Client: What chemical problem does this site on the Hymenobacter DUF695 domain-containing protein pose for a 78-residue minibinder?

The target sequence is: MKYICKLFLLLLLPLSSCFWGSEFEEKHITGKYYTSGYEHWQQPMSAVYLYFKETDDEVSEALIPEMLEAVGANERNIVLKGFGENHYYIARIVSDADRNTARKNILGPLDKSTFYQKLRQMNGDTALCFTHHYQML

The starting binder is: SEALLRERRKILRKMHYSYELYISIRNYHMKKLNSPSAGEEERVELRRKIANNDIVYEEADAKLRAKLRAVEAAIAAQ

Predicted structure:
Amino acid sequence: MKYICKLFLLLLLPLSSCFWGSEFEEKHITGKYYTSGYEHWQQPMSAVYLYFKETDDEVSEALIPEMLEAVGANERNIVLKGFGENHYYIARIVSDADRNTARKNILGPLDKSTFYQKLRQMNGDTALCFTHHYQML
Amino acid sequence: SEALLRERRKILRKMHYSYELYISIRNYHMKKLNSPSAGEEERVELRRKIANNDIVYEEADAKLRAKLRAVEAAIAAQ
Repeated sequence: MKYICKLFLLLLLPLSSCFWGSEFEEKHITGKYYTSGYEHWQQPMSAVYLYFKETDDEVSEALIPEMLEAVGANERNIVLKGFGENHYYIARIVSDADRNTARKNILGPLDKSTFYQKLRQMNGDTALCFTHHYQML
Repeated sequence: SEALLRERRKILRKMHYSYELYISIRNYHMKKLNSPSAGEEERVELRRKIANNDIVYEEADAKLRAKLRAVEAAIAAQ
């Protein structure tokens, strides 16, 4: 291998240390539902919002107009918590639907007791829980 | 190729969301910093949050722009 090629490889080593910094990422939940925010080394993601992608190249507003503290999902529902005491949401999962329909199938903001009451009525189970947790900014 | 064009659109979408998020958060912090009711301890913390948010965005955006340049170069080489 040529001397110049080895020099380029050595110069690239310091640049690889930038992978420890923040990165903007999308995370798939289910169907067309995604979260996006900043991923950090050994810390929770920050500034996380929920999105519904009708197509891969569409830009749209977040489904819920606030940052998320926690998310969980099962086969039927996505549970969401914003930052604050009365910021619980239940999204019934829709497929083959547009973003407006997905938005209309989100119940909230709810307080904690109302949230679990509604979830029980919808799922018949209070065991659904938040599995992903995020930080503010 | 179709795969490369799809990847390019994905990167551009991420750049758009990252920028809008950054500006929204920055405006929120600046509004609070410019409030006459903000105390000195709050002002110090807000300045720290603004600086951290700038760093997070700049790092994330630089990575997206590097990925975009690589994809655009690959498309041009076809």

Consultant: Two binder helices must cover a sheet bearing the target's aromatic Phe24, Tyr38, Tyr49 and Tyr51, while accommodating acidic neighbours that need water or polar partners. All structures and binding outcomes here are computed, not measured. Each step alters the parent sequence, the best design so far, and residues belong to the binder unless assigned to the target.

Client: The first step is Y17Q+Y57F. Tyr17, on helix 1, lies against target Phe24, Tyr51 and Val59 and hydrogen-bonds to the target's Ser60 backbone; Tyr57, on helix 2, grazes target Tyr38. Is this an improvement?

Consultant: Yes, a predicted improvement, and it becomes the parent sequence. Gln17 keeps those contacts except target Tyr51, while Phe57 still grazes target Tyr38. A ring may fit poorly at position 17, though neither replacement is isolated.

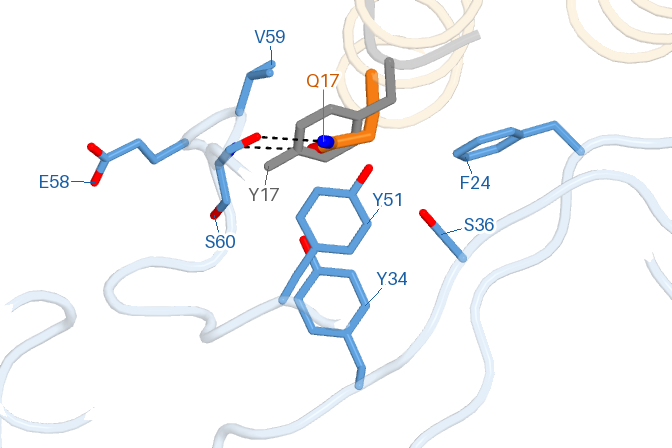
Y17Q near target Phe24, Tyr51 and Val59, with the old side chain gray, the new one orange and target residues blue. In every panel, a dashed line is a polar contact in that particular model; a bond that most other predictions lack is treated as absent in the text.

Client: In R13W+F57I, Phe57 has little contact, while Arg13 on helix 1 salt-bridges target Glu26 and holds the target's Asp56 to Glu58 loop. Would dropping this variant mean missing a better binder?

Consultant: No, drop it; predicted binding declines. Trp13 touches only target Ser36, and Ile57 settles against target Tyr38. Removing a positive charge from an acidic patch is the likely cost.

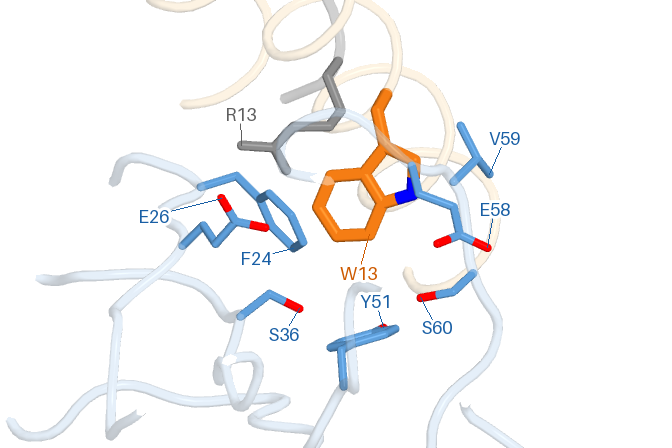
R13W beside target Glu26, Ser36 and Glu58.

Client: Arg9 on helix 1 now just brushes target Asp57; Lys63 on helix 2 meets target Glu23 and hydrogen-bonds to the target's Gly21 backbone. Does R9K+K63R strengthen or weaken binding?

Consultant: Neither; predicted binding stays about the same, so the parent sequence stands. Lys9 has no lasting contact, while Arg63 bonds to the target's Phe19 backbone and Glu23 carboxylate. Both replacements conserve charge, which may explain the tolerance.

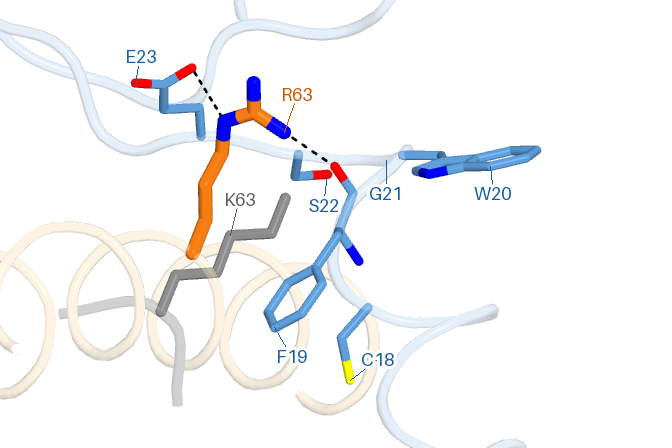
K63R beside target Phe19, Gly21 and Glu23.

Client: Evaluate R13W+A60D: better, worse or equivalent? Arg13 holds the acidic patch, and Ala60 on helix 2 nestles against target Glu23, Phe24 and Tyr38.

Consultant: A far worse binder by prediction. No reliable pose emerges, so the new contacts are unknown. Beyond losing the arginine, the variant plausibly forces a carboxylate into a tight space beside target Glu23.

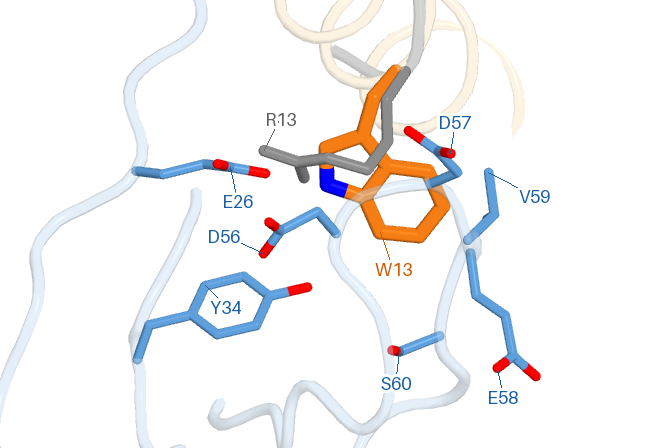
R13W near target Glu26 and Asp57, with the variant laid onto the parent's pose.

Client: Ser18 on helix 1 touches target Phe24 and hydrogen-bonds to target Tyr38; Lys67 on helix 2 pairs with target Glu23. What is the expected effect of S18L+K67N?

Consultant: It is expected to diminish binding greatly. Leu18 retains only target Phe24, and Asn67 has no steady partner. Lost hydrogen bonds, added bulk or the missing salt bridge could each contribute.

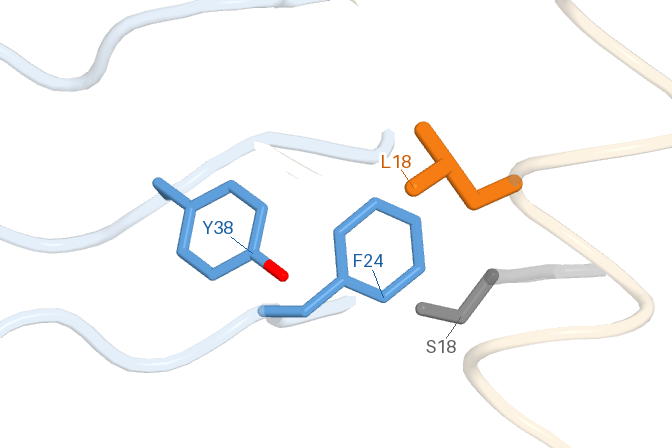
S18L beside target Phe24 and Tyr38.

Client: Leu21 on helix 1 rests on target Tyr38, Ala47 and Tyr49, and Phe57 skims that same Tyr38. Does L21R+F57Q improve on the parent sequence?

Consultant: No, it is predicted to be on par. Arg21 adds hydrogen bonds to target Ser36, Ala47 and Tyr51, and Gln57 to target Tyr38. These may only repay the cost of stripping water from polar groups.

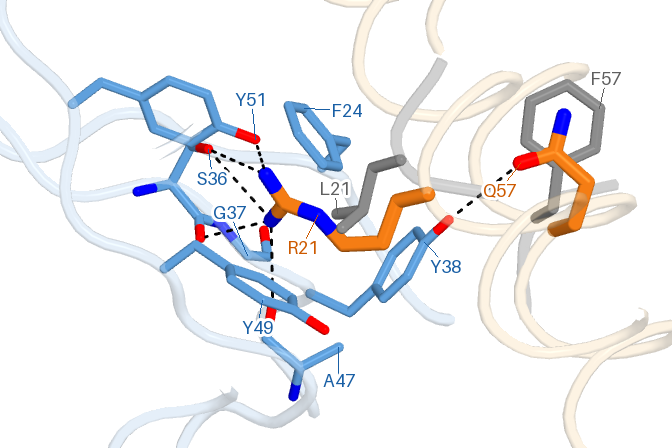
L21R+F57Q among target Ser36, Tyr38, Ala47 and Tyr51.

Client: H29L+F57Y changes His29 on helix 1, which has no stable contact, and the lightly touching Phe57. Would skipping it forfeit a better binder?

Consultant: No, modelled binding is about the same. Leu29 hardly reaches target Leu137, and Tyr57 grazes target Tyr38. The hydroxyl's apparently harmless return suggests that Y17Q matters more in the first step.

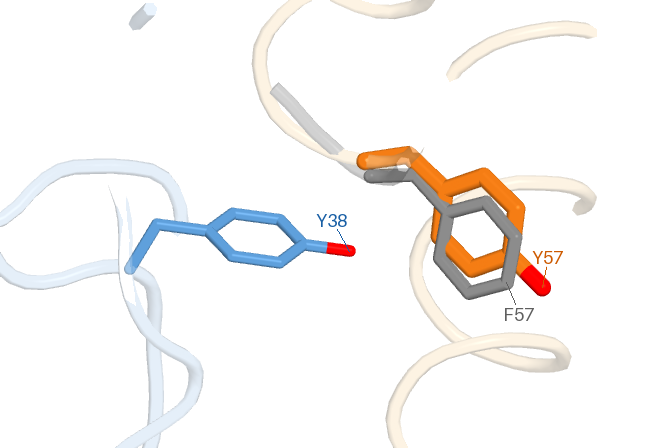
F57Y beside target Tyr38.

Client: On helix 1, Glu20 has no steady partner and Ile25 touches target Leu137. Does E20K+I25V strengthen or weaken binding?

Consultant: It is predicted to strengthen it, and both replacements join the parent sequence. Lys20 lies along target Val59 and salt-bridges target Glu61; Val25 meets target Ala47, Met67 and Leu137. Complementary charge and a snugger fit probably help, in unknown shares.

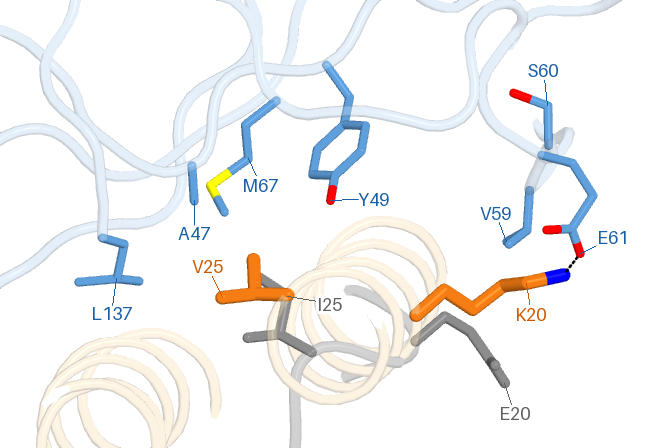
E20K+I25V with target Ala47, Val59, Glu61, Met67 and Leu137.

Client: Evaluate V25N+V56M. Val25 occupies that nonpolar patch, and Val56 on helix 2 contacts target Ser22, Tyr38 and Leu137.

Consultant: A worse binder, as computed. Asn25 leaves the patch and hydrogen-bonds to target Tyr49, while Met56 keeps valine's contacts and adds target His40. Uncovering the patch seems the likelier cause.

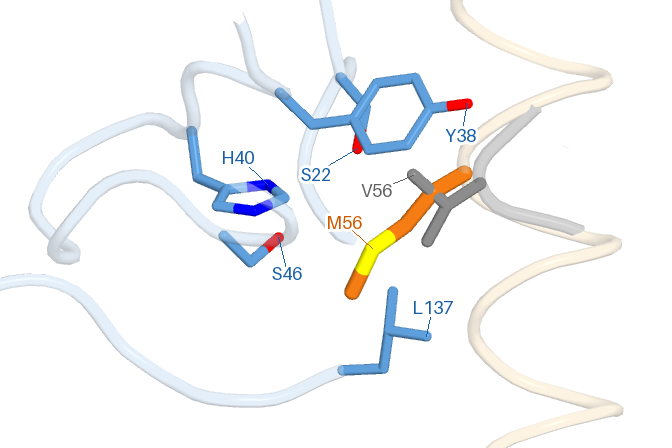
V56M among target Ser22, Tyr38, His40 and Leu137.

Client: Leu21 now spans target Phe24, Gly37, Tyr38, Ala47 and Tyr49, and Asn53 on helix 2 brushes target Leu137. What should I expect from L21V+N53S?

Consultant: No appreciable effect on binding is expected. Val21 keeps only target Tyr49, and Ser53 rests against target Leu137. The contacts do not readily explain why losing so much coverage costs so little.

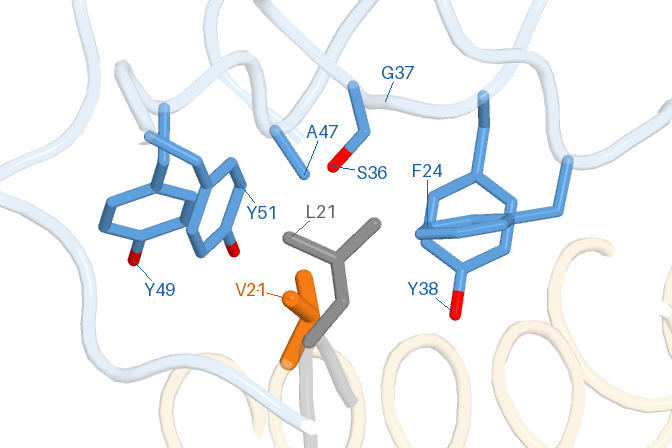
L21V over target Phe24, Tyr38, Ala47 and Tyr49.

Client: Q17Y+V25I restores two starting residues. Gln17 contacts target Phe24, Val59 and Ser60, and Val25 sits in its nonpolar patch. Is it an improvement?

Consultant: No, it is a large predicted step backward. Tyr17 regains target Tyr51, but Ile25 misses target Ala47 and Lys20 comes off target Val59. The bigger side chains may seat helix 1 less well.

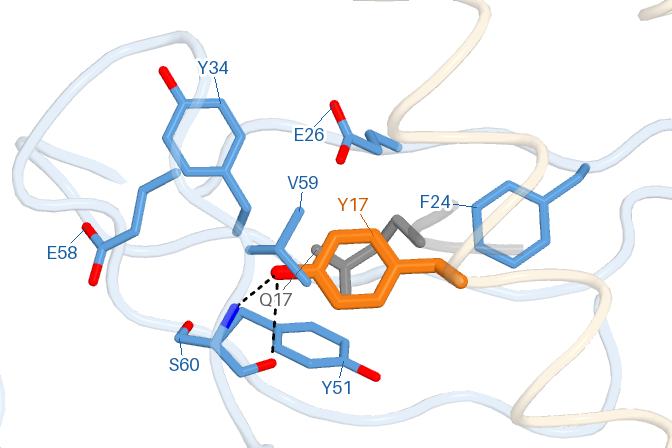
Q17Y near target Phe24, Tyr51, Val59 and Ser60.

Client: On helix 2, Glu59 hydrogen-bonds to target Ser22 and Leu64 scarcely reaches target Phe24. If I drop E59R+L64V, do I miss a better binder?

Consultant: No, it is predicted to bind about the same. Arg59 only skims target Phe19, Trp20 and Ser22, and Val64 has no lasting contact. Glu59's hydrogen bonds therefore appear dispensable.

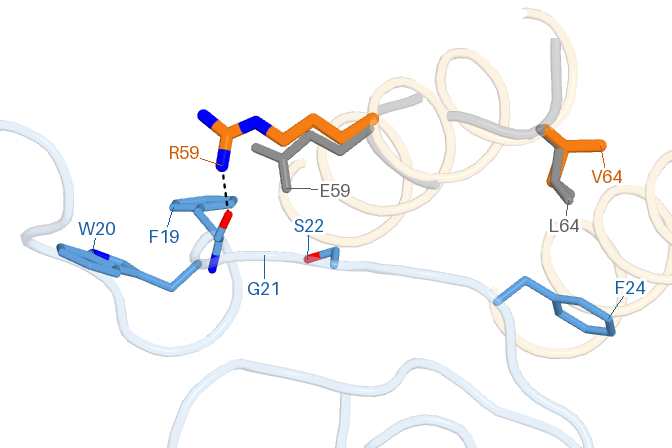
E59R+L64V near target Phe19, Trp20, Ser22 and Phe24.

Client: Gln17 bonds to the target's Ser60 backbone, and Lys20 pairs with target Glu61. Does Q17R+K20E strengthen or weaken binding?

Consultant: It is predicted to weaken it. Arg17 keeps the backbone bond and adds a hydrogen bond to target Tyr34, but Glu20 loses steady contact. Reversing the charge near target Glu61 probably hurts, and arginine's bulk may too.

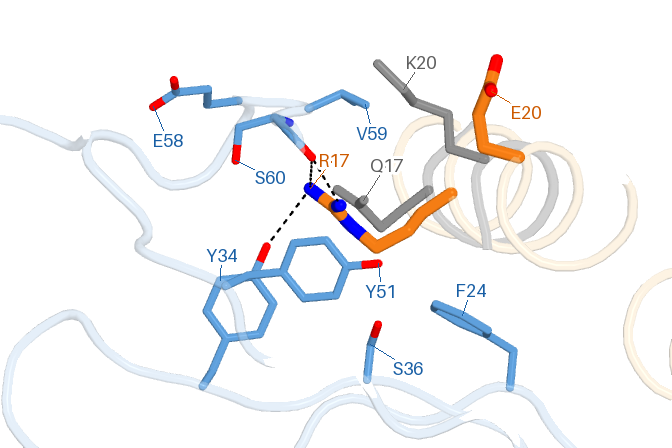
Q17R+K20E near target Tyr34, Tyr51, Val59 and Ser60.

Client: Evaluate E59K+K63R. Glu59 bonds to target Ser22, and Lys63 to the backbone of target Gly21 and Ser22.

Consultant: Equivalent, by prediction. Lys59 just brushes target Ser22, while Arg63 bonds to that residue's backbone and leans on target Gly21 and Glu23. Either long cation seems to suit position 63.

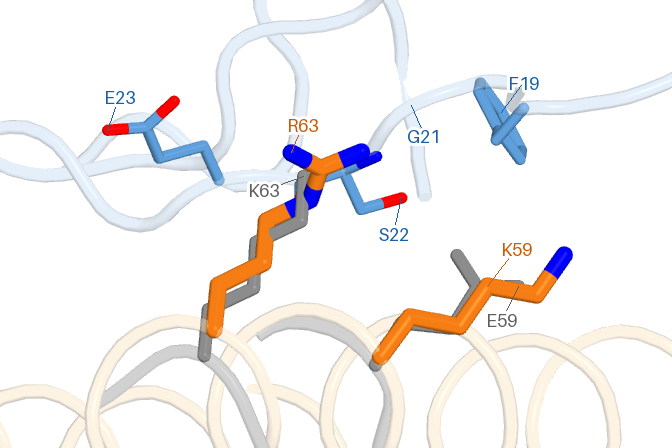
E59K+K63R beside target Gly21, Ser22 and Glu23.

Client: What is the expected effect of Q17A+K49W? Gln17 meets target Phe24, Val59 and Ser60, and Lys49 on helix 2 grazes target Met136 and Leu137.

Consultant: Essentially none on predicted binding. Ala17 still touches target Phe24 and Val59 without the hydrogen bond, and Trp49 lies against target Met136 and Leu137. Avoiding bulk at position 17 may matter more than that bond, unless the tryptophan masks a loss.

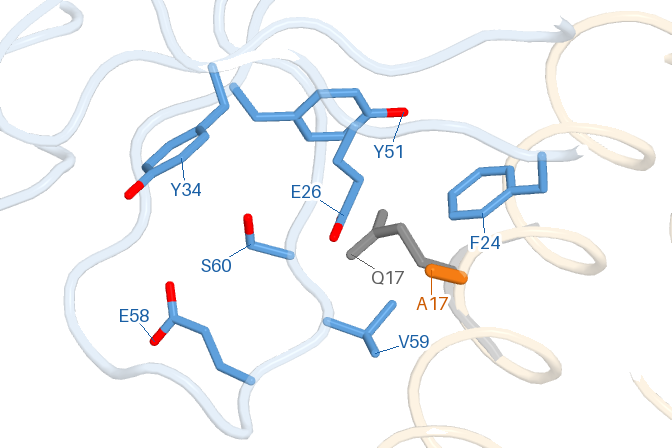
Q17A near target Phe24, Val59 and Ser60.

Client: Arg13 pairs with target Glu26 and bonds to the backbone of target Asp56 and Glu58; Lys20 pairs with target Glu61. Is R13Y+K20R an improvement?

Consultant: No, modelled binding falls. Tyr13 hydrogen-bonds to target Glu26 and lies broadly along the loop, and Arg20 touches only target Val59. Both salt bridges vanish, and the extra packing apparently cannot replace them.

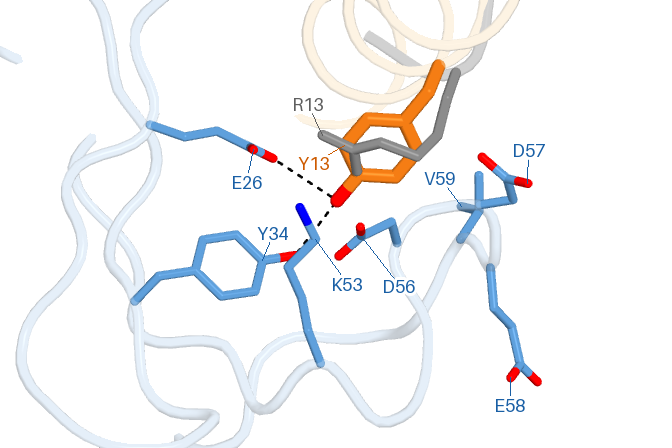
R13Y among target Glu26, Lys53, Asp57 and Glu58.

Client: E59K+L64F replaces Glu59, which hydrogen-bonds to target Ser22, and Leu64, at the edge of target Phe24. Would omitting it cost me a better binder?

Consultant: No, its predicted binding matches that of the parent sequence closely. Lys59 finds no stable partner, while Phe64 rests against target Phe24. The added ring contact brings no net gain, and both positions seem permissive.

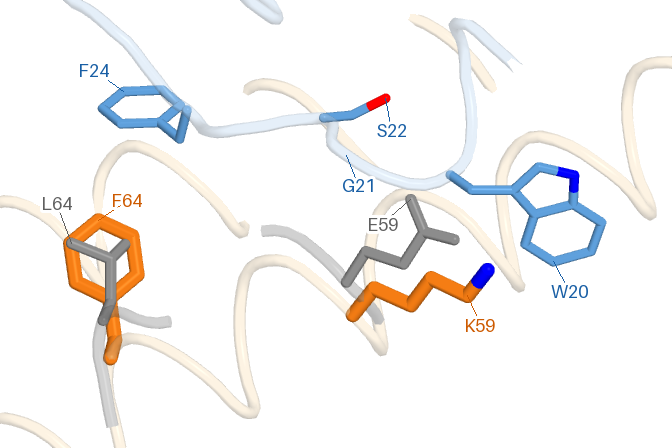
E59K+L64F near target Trp20, Ser22 and Phe24.

Client: Q17F+V25S replaces Gln17, on target Phe24, Val59 and Ser60, and Val25, on target Ala47, Met67 and Leu137. Does it strengthen or weaken binding?

Consultant: It is predicted to weaken it sharply. Phe17 adds target Glu26 and Tyr51 but loses the backbone bond, and Ser25 only grazes target Tyr49 and Met67. A bulky ring and an underfilled nonpolar patch are both plausible causes.

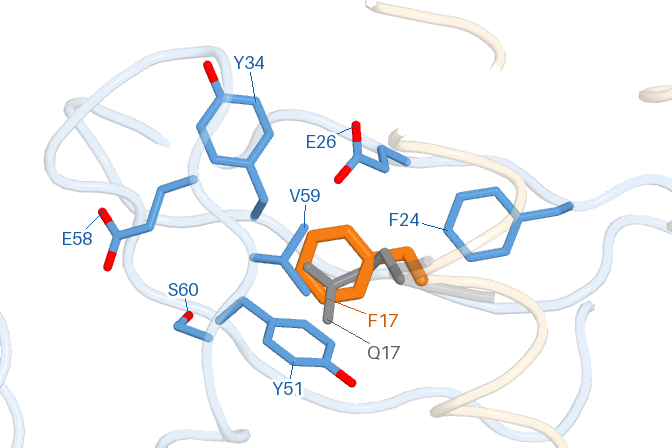
Q17F near target Phe24, Glu26, Tyr51 and Val59.

Client: Which design is best overall?

Consultant: The one carrying Y17Q+E20K+I25V+Y57F. It is predicted to bind far better than the start, with a confidently modelled interface.

Its sequence is: SEALLRERRKILRKMHQSYKLYISVRNYHMKKLNSPSAGEEERVELRRKIANNDIVFEEADAKLRAKLRAVEAAIAAQ

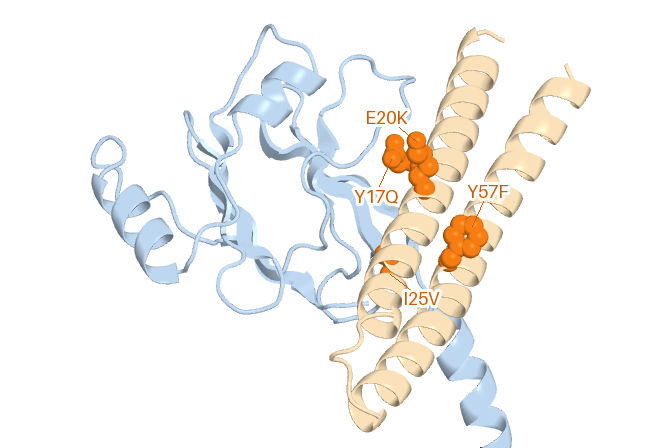
The whole final complex, with the target pale blue, the binder pale orange and side chains that differ from the start as orange spheres.

Client: What does this target want from a binder?

Consultant: On helix 1, the predictions favor positive charges facing the target's acids: Arg13 at target Glu26 and the neighbouring loop, and Lys20 at target Glu61. They favor modest side chains against the sheet, with glutamine or perhaps alanine at 17, Ser18 beside target Tyr38, and Val25 in the patch formed by target Ala47, Met67 and Leu137. Leu21 covers the centre, though valine and arginine appear tolerated. On helix 2, they favor keeping Val56 and the small Ala60 against target Tyr38, with cations at 63 and 67 near target Glu23. Positions 57, 59 and 64 look more forgiving.

They argue against aromatic rings at 13 or 17, an acid at 20 or 60, small polar residues at 25, and leucine at 18 together with loss of Lys67. Because the replacements come in pairs, these preferences for single positions remain inferences.